Client: The target is the phage tail assembly chaperone protein (TAC) from Lactobacillales: MMSNIFNNTLKSFKSDITGEERDYKVNNAVWIYMDSLFGMNQTEFDKELQNGSNAAMAKFTTSVMKANGLDVTYEEVMENTTPKSVVKFYNDFFDIAFQADLKEAAKKAKAALATRKAR

The starting nanobody, numbered sequentially, is: QVQLVESGGGLAQAGGSLRLSCAASGRTSSILLMAWFRQPPGKEREFVAAGSIVTGKTYYADSVKGRFTISRDNAKNTVYLQMNSLKPEDTAVYYCAASESTFGVRPSKYDYWGQGTQVTVSS

Consultant: All structures and binding effects here are inferred by computation, not observed in experiments.

Client: The first step is V to L at position 105, in CDR3. What happens?

Consultant: Predicted binding is reduced. Valine rests against the target's F98, D101 and L102, while the leucine variant cannot be placed reliably. Perhaps there is little room for a longer side chain. The starting design remains the template, the best so far on which each swap is made.

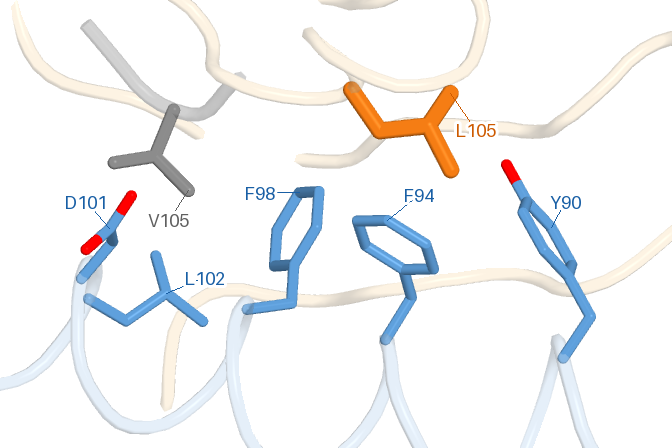
V to L at position 105, overlaid on the earlier pose near F98, D101 and L102, with the old side chain gray, the new one orange and target residues blue. The close-ups each come from a single predicted structure, whose polar contacts are dashed; the text follows the consensus of the predictions, so the two can differ.

Client: What about Y to R at position 59, in CDR2?

Consultant: The modelled interface improves. Tyrosine lies against the target's F98. Arginine keeps that contact, reaches F94, hydrogen-bonds to the N91 backbone and forms a salt bridge with D95. Its long stem and charged tip seem to suit aromatic rings beside an acid. Although the binder's K57 and F103 each lose some packing, R59 joins the template.

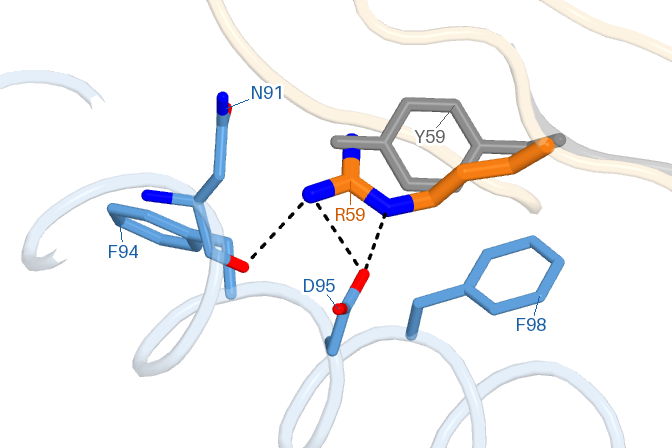
Y to R at position 59, with target residues N91, F94, D95 and F98.

Client: And F to Y at position 103, in CDR3?

Consultant: This is a better predicted binder. The ring stays against the target's F94 and F98, trades A97 for D101, and gains hydrogen bonds to D101 and the F98 backbone. The added hydroxyl probably helps by finding polar partners beside a hydrophobic patch. The binder's S101 also gains a hydrogen bond to the target's D46. Y103 is carried forward.

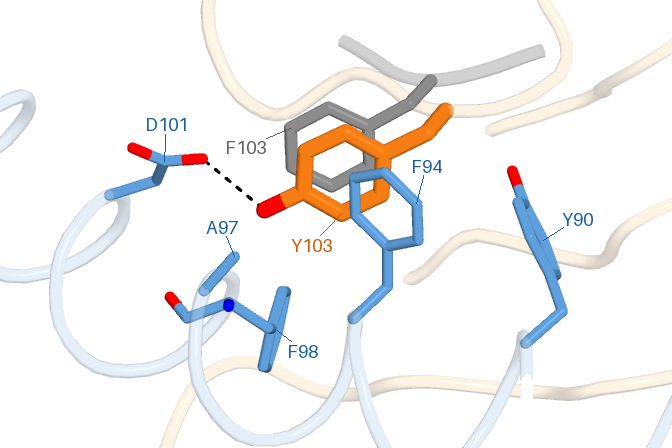
F to Y at position 103, with target residues F94, A97, F98 and D101.

Client: How does V to L at position 105 fare on this template?

Consultant: It ranks far worse. Leucine touches the same target residues as valine, but elsewhere the binder's E44 loses a salt bridge to the target's R116, R59 leaves the target's F94, and T102 loses a backbone hydrogen bond to the target's D46. The extra bulk may shift the whole binder. Valine stays.

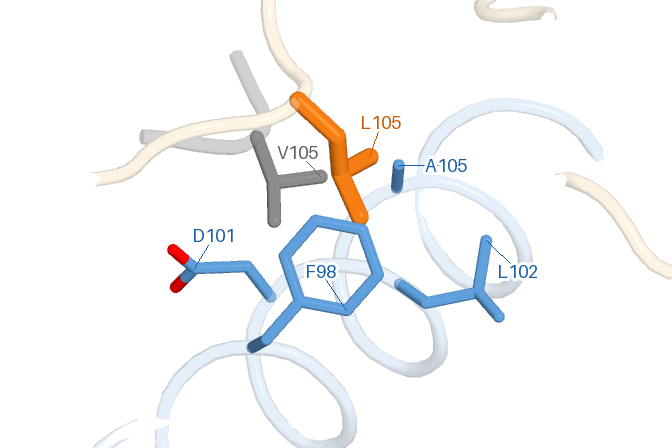
V to L at position 105, with target residues F98, D101, L102 and A105.

Client: What does L to I at position 32, in CDR1, do?

Consultant: Predicted binding is sharply reduced. Leucine nestles against the target's D46, L49 and Q50, and with isoleucine no dependable binding arrangement emerges. The two are equal in size and similarly hydrophobic, so shape probably matters: isoleucine branches nearer the backbone. The template keeps leucine.

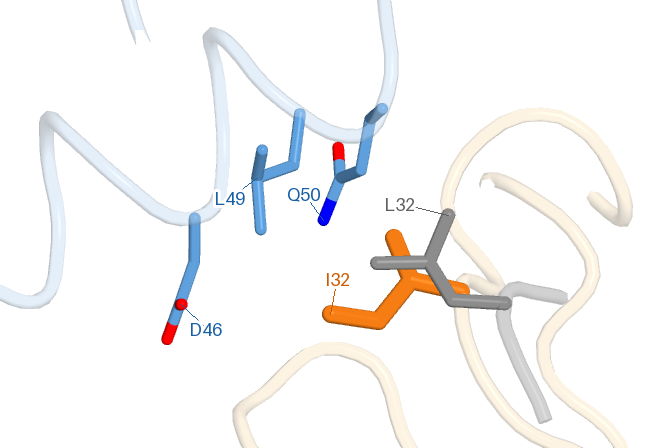
L to I at position 32, with target residues D46, L49 and Q50.

Client: Next is E to L at position 100, in CDR3.

Consultant: That is predicted to be roughly neutral. Either residue hydrogen-bonds to the target's Q50 through its backbone, which needs no particular side chain. The binder's S30 and V54 gain packing, while its Y103 loses some and its E44 loses the salt bridge. Glutamate is retained.

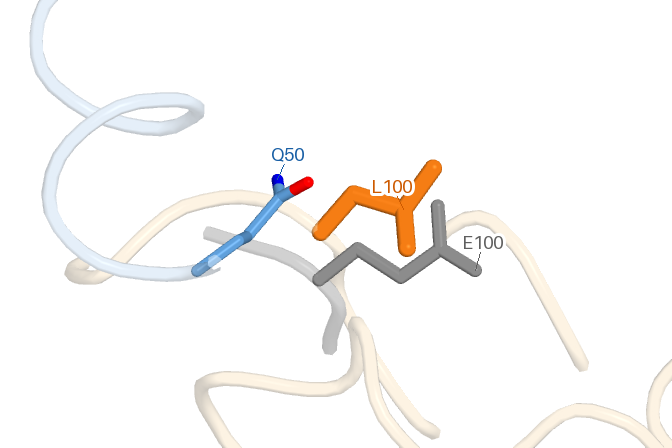
E to L at position 100, with target residue Q50.

Client: And T to S at position 102, in the same loop?

Consultant: The swap is predicted to be beneficial. Serine gives up threonine's packing on the target's L49, keeps the backbone hydrogen bond to D46, and adds side-chain hydrogen bonds to D46 and Y90. Without the methyl group, the hydroxyl may orient more freely. The binder's S101 loses its own bond to the target's D46, but S102 enters the template.

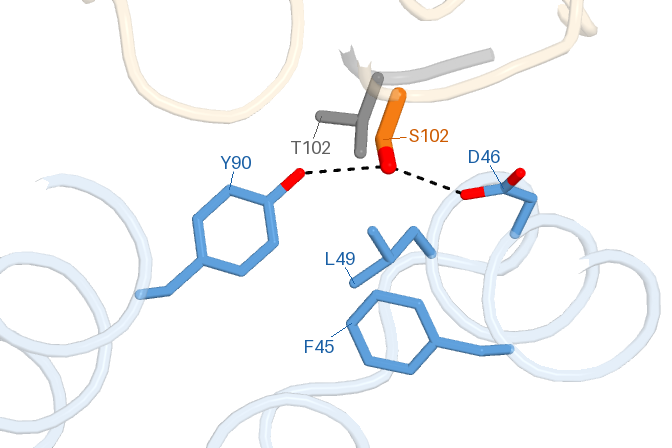
T to S at position 102, with target residues F45, D46, L49 and Y90.

Client: What comes of L to V at position 32?

Consultant: A much poorer predicted binder, with no trustworthy placement on the target. Valine branches early, like isoleucine, and is shorter than leucine, so it may fail to fill the space by the target's D46, L49 and Q50. The template is untouched.

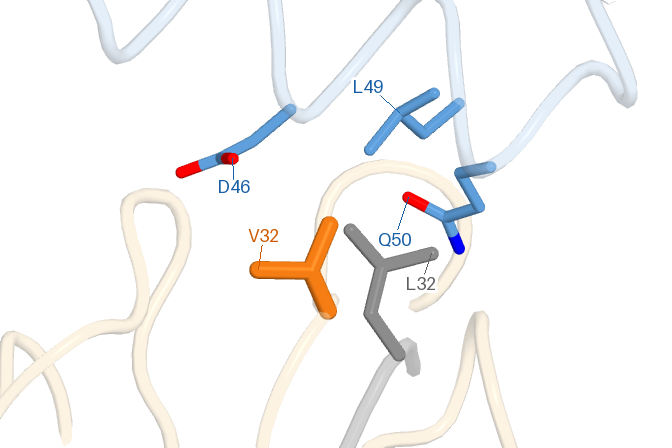
L to V at position 32, with target residues D46, L49 and Q50.

Client: How about E to S at position 100?

Consultant: Predicted binding is essentially unchanged. The backbone bond to the target's Q50 persists, though the binder's Y103 stops packing on the target's D101. Acidic, hydrophobic and small polar residues all fare alike, suggesting this side chain contributes little. E100 stays.

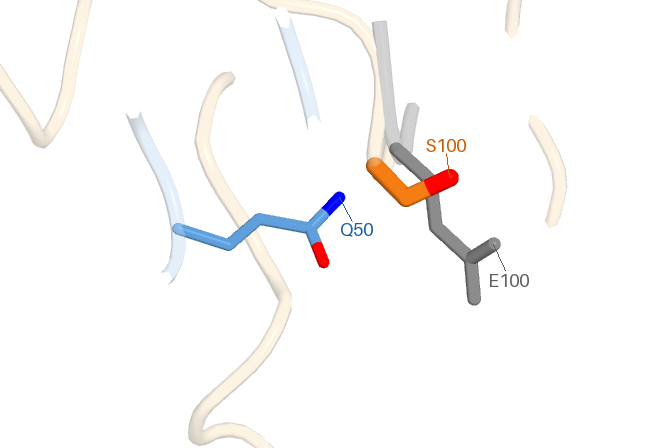
E to S at position 100, with target residue Q50.

Client: And S to H at position 101, also in CDR3?

Consultant: It ranks about the same. Serine only grazes the target's D46, whereas histidine hydrogen-bonds to it. Meanwhile the binder's Y103 loses packing on the target's D101, which may offset the gain. The template keeps serine.

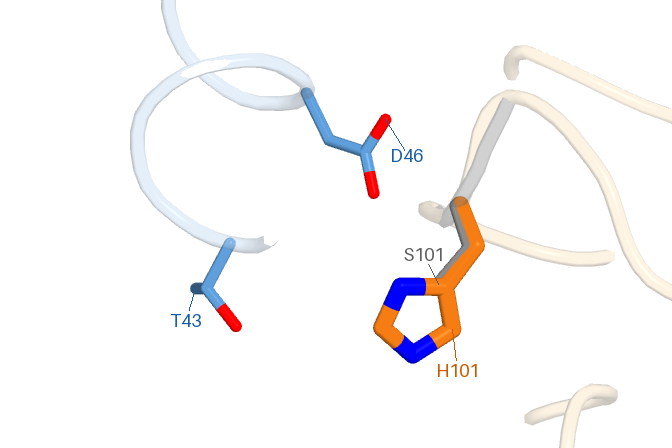
S to H at position 101, with target residues T43 and D46.

Client: What does K to N at position 57, in CDR2, bring?

Consultant: The modelled interface deteriorates. Both residues lie against the target's N91, but lysine's salt bridge with D95 becomes a hydrogen bond from uncharged asparagine. The binder's R59 also loses its bond to the backbone of the target's N91. A long, positive side chain appears to suit this acidic spot better, and lysine remains.

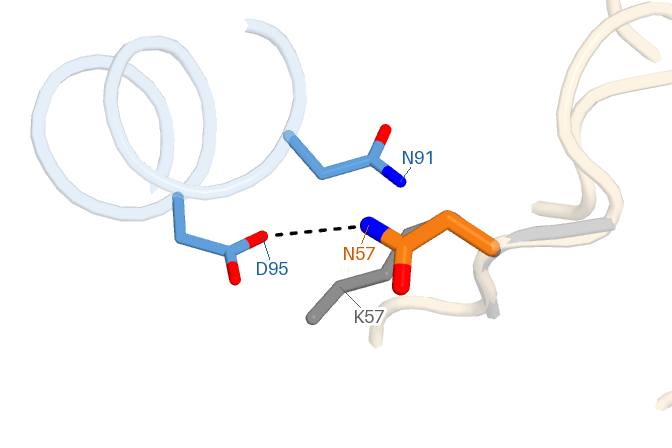
K to N at position 57, with target residues N91 and D95.

Client: Then S to K at position 101?

Consultant: That is predicted to be strongly deleterious. Lysine might be expected to pair with the target's D46, which serine scarcely reaches, yet the variant has no reliable bound position. The contacts do not show why. The swap is dropped.

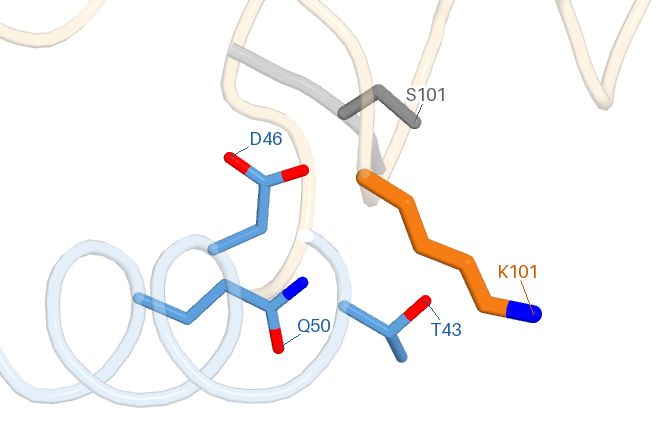
S to K at position 101, overlaid on the earlier pose near target residues T43, D46 and Q50.

Client: And S to G at position 101?

Consultant: This ranks far worse, again without a dependable placement. Losing so faint a contact with the target's D46 hardly explains it. Since histidine is tolerated but lysine and glycine are not, this position may influence the loop's shape, which glycine could loosen. Serine stays.

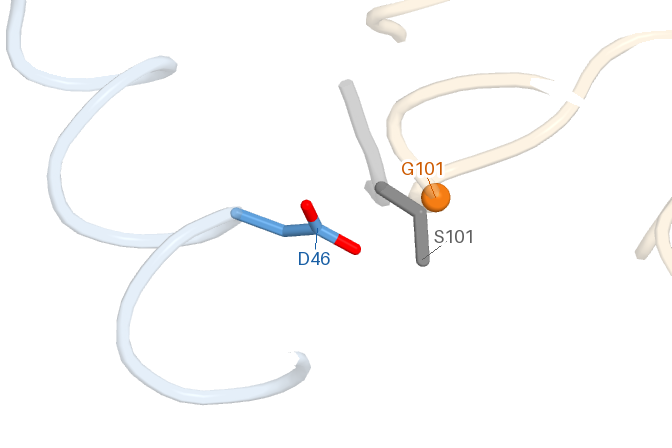
S to G at position 101, with target residue D46.

Client: What about S to F at position 102?

Consultant: Predicted binding is reduced. The ring settles against the target's F45, L49, Y90 and F94 and the backbone bond to D46 survives, but serine's side-chain bonds to D46 and Y90 vanish. The binder's T55 shifts its packing from the target's N91 to M57, and the binder's S101 regains its bond to the target's D46. A small hydroxyl seems worth more here than hydrophobic bulk, so S102 is kept.

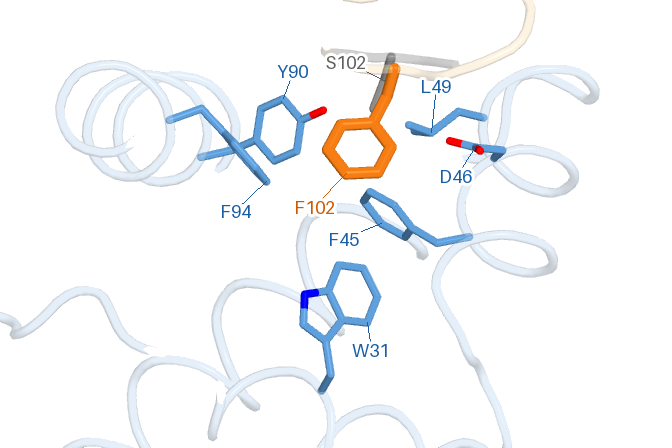
S to F at position 102, with target residues F45, D46, L49, Y90 and F94.

Client: How does L to K at position 32 do?

Consultant: It is a far poorer predicted binder, and where it would sit is uncertain. Lysine could in principle pair with the target's D46, but it probably cannot reproduce leucine's fit against L49 and Q50, just as isoleucine and valine apparently cannot. Leucine remains.

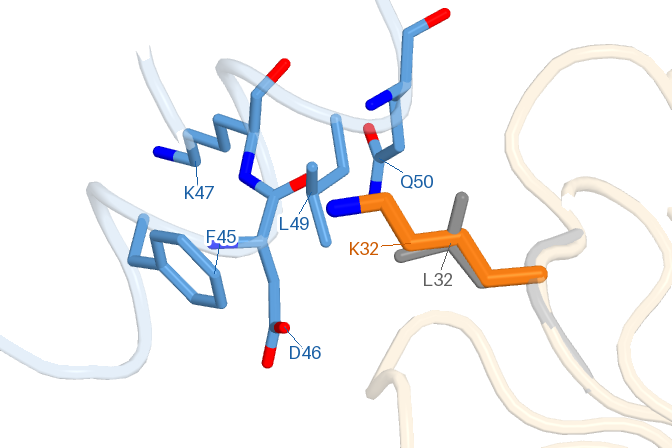
L to K at position 32, with target residues D46, L49 and Q50.

Client: And Y to R at position 103?

Consultant: The modelled interface deteriorates greatly. In the template, tyrosine packs against the target's F94, A97, F98 and D101, and hydrogen-bonds to D101 and the backbones of A97 and F98. Arginine retains only the F94 packing and forms a salt bridge with D101, while the binder's E44 loses its bridge to the target's R116. Charge apparently cannot replace the ring, and Y103 stays.

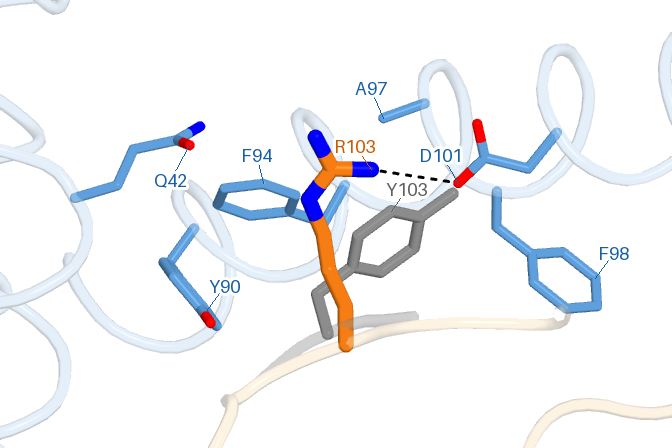
Y to R at position 103, with target residues F94, A97, F98 and D101.

Client: Which design is best overall?

Consultant: The one combining Y to R at position 59, F to Y at position 103 and T to S at position 102. It ranks far better than the start, and its interface is predicted with confidence.

Its sequence is: QVQLVESGGGLAQAGGSLRLSCAASGRTSSILLMAWFRQPPGKEREFVAAGSIVTGKTRYADSVKGRFTISRDNAKNTVYLQMNSLKPEDTAVYYCAASESSYGVRPSKYDYWGQGTQVTVSS

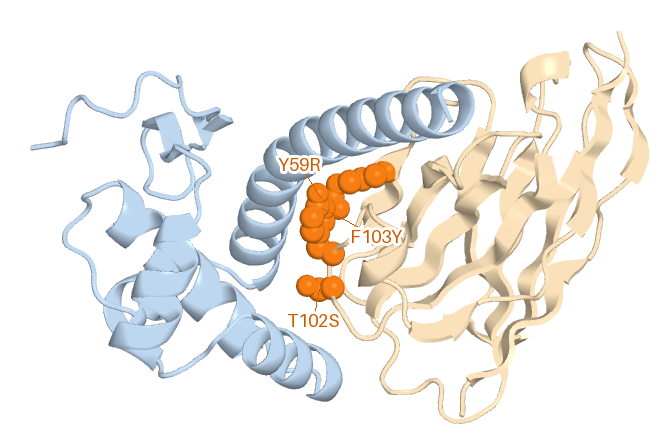
The final complex, with the target pale blue, the binder pale orange and the side chains that differ from the start as orange spheres.

Client: So what does this target want from a binder?

Consultant: The predictions favor hydrophobic packing on its helices, edged with well-placed polar bonds. Around the target's F94, F98, D101 and L102, they favor an aromatic ring with a hydroxyl at binder position 103 and a compact valine at 105. Near the target's N91 and D95, they favor long, positive side chains at binder positions 57 and 59. By the target's D46, L49, Q50 and Y90, they favor leucine at binder position 32 and a small hydroxyl at 102.

Binder position 100 accepts varied side chains, and 101 accepts serine or histidine. The binder's S30, E44, F47 and T55 also make contacts, but their preferences are untested.

The predictions argue against isoleucine, valine or lysine at binder position 32, asparagine at 57, lysine or glycine at 101, phenylalanine at 102, arginine at 103 and leucine at 105. A nearby acid on the target is not enough to justify a positive charge, which seems to help only where the side chain also fits.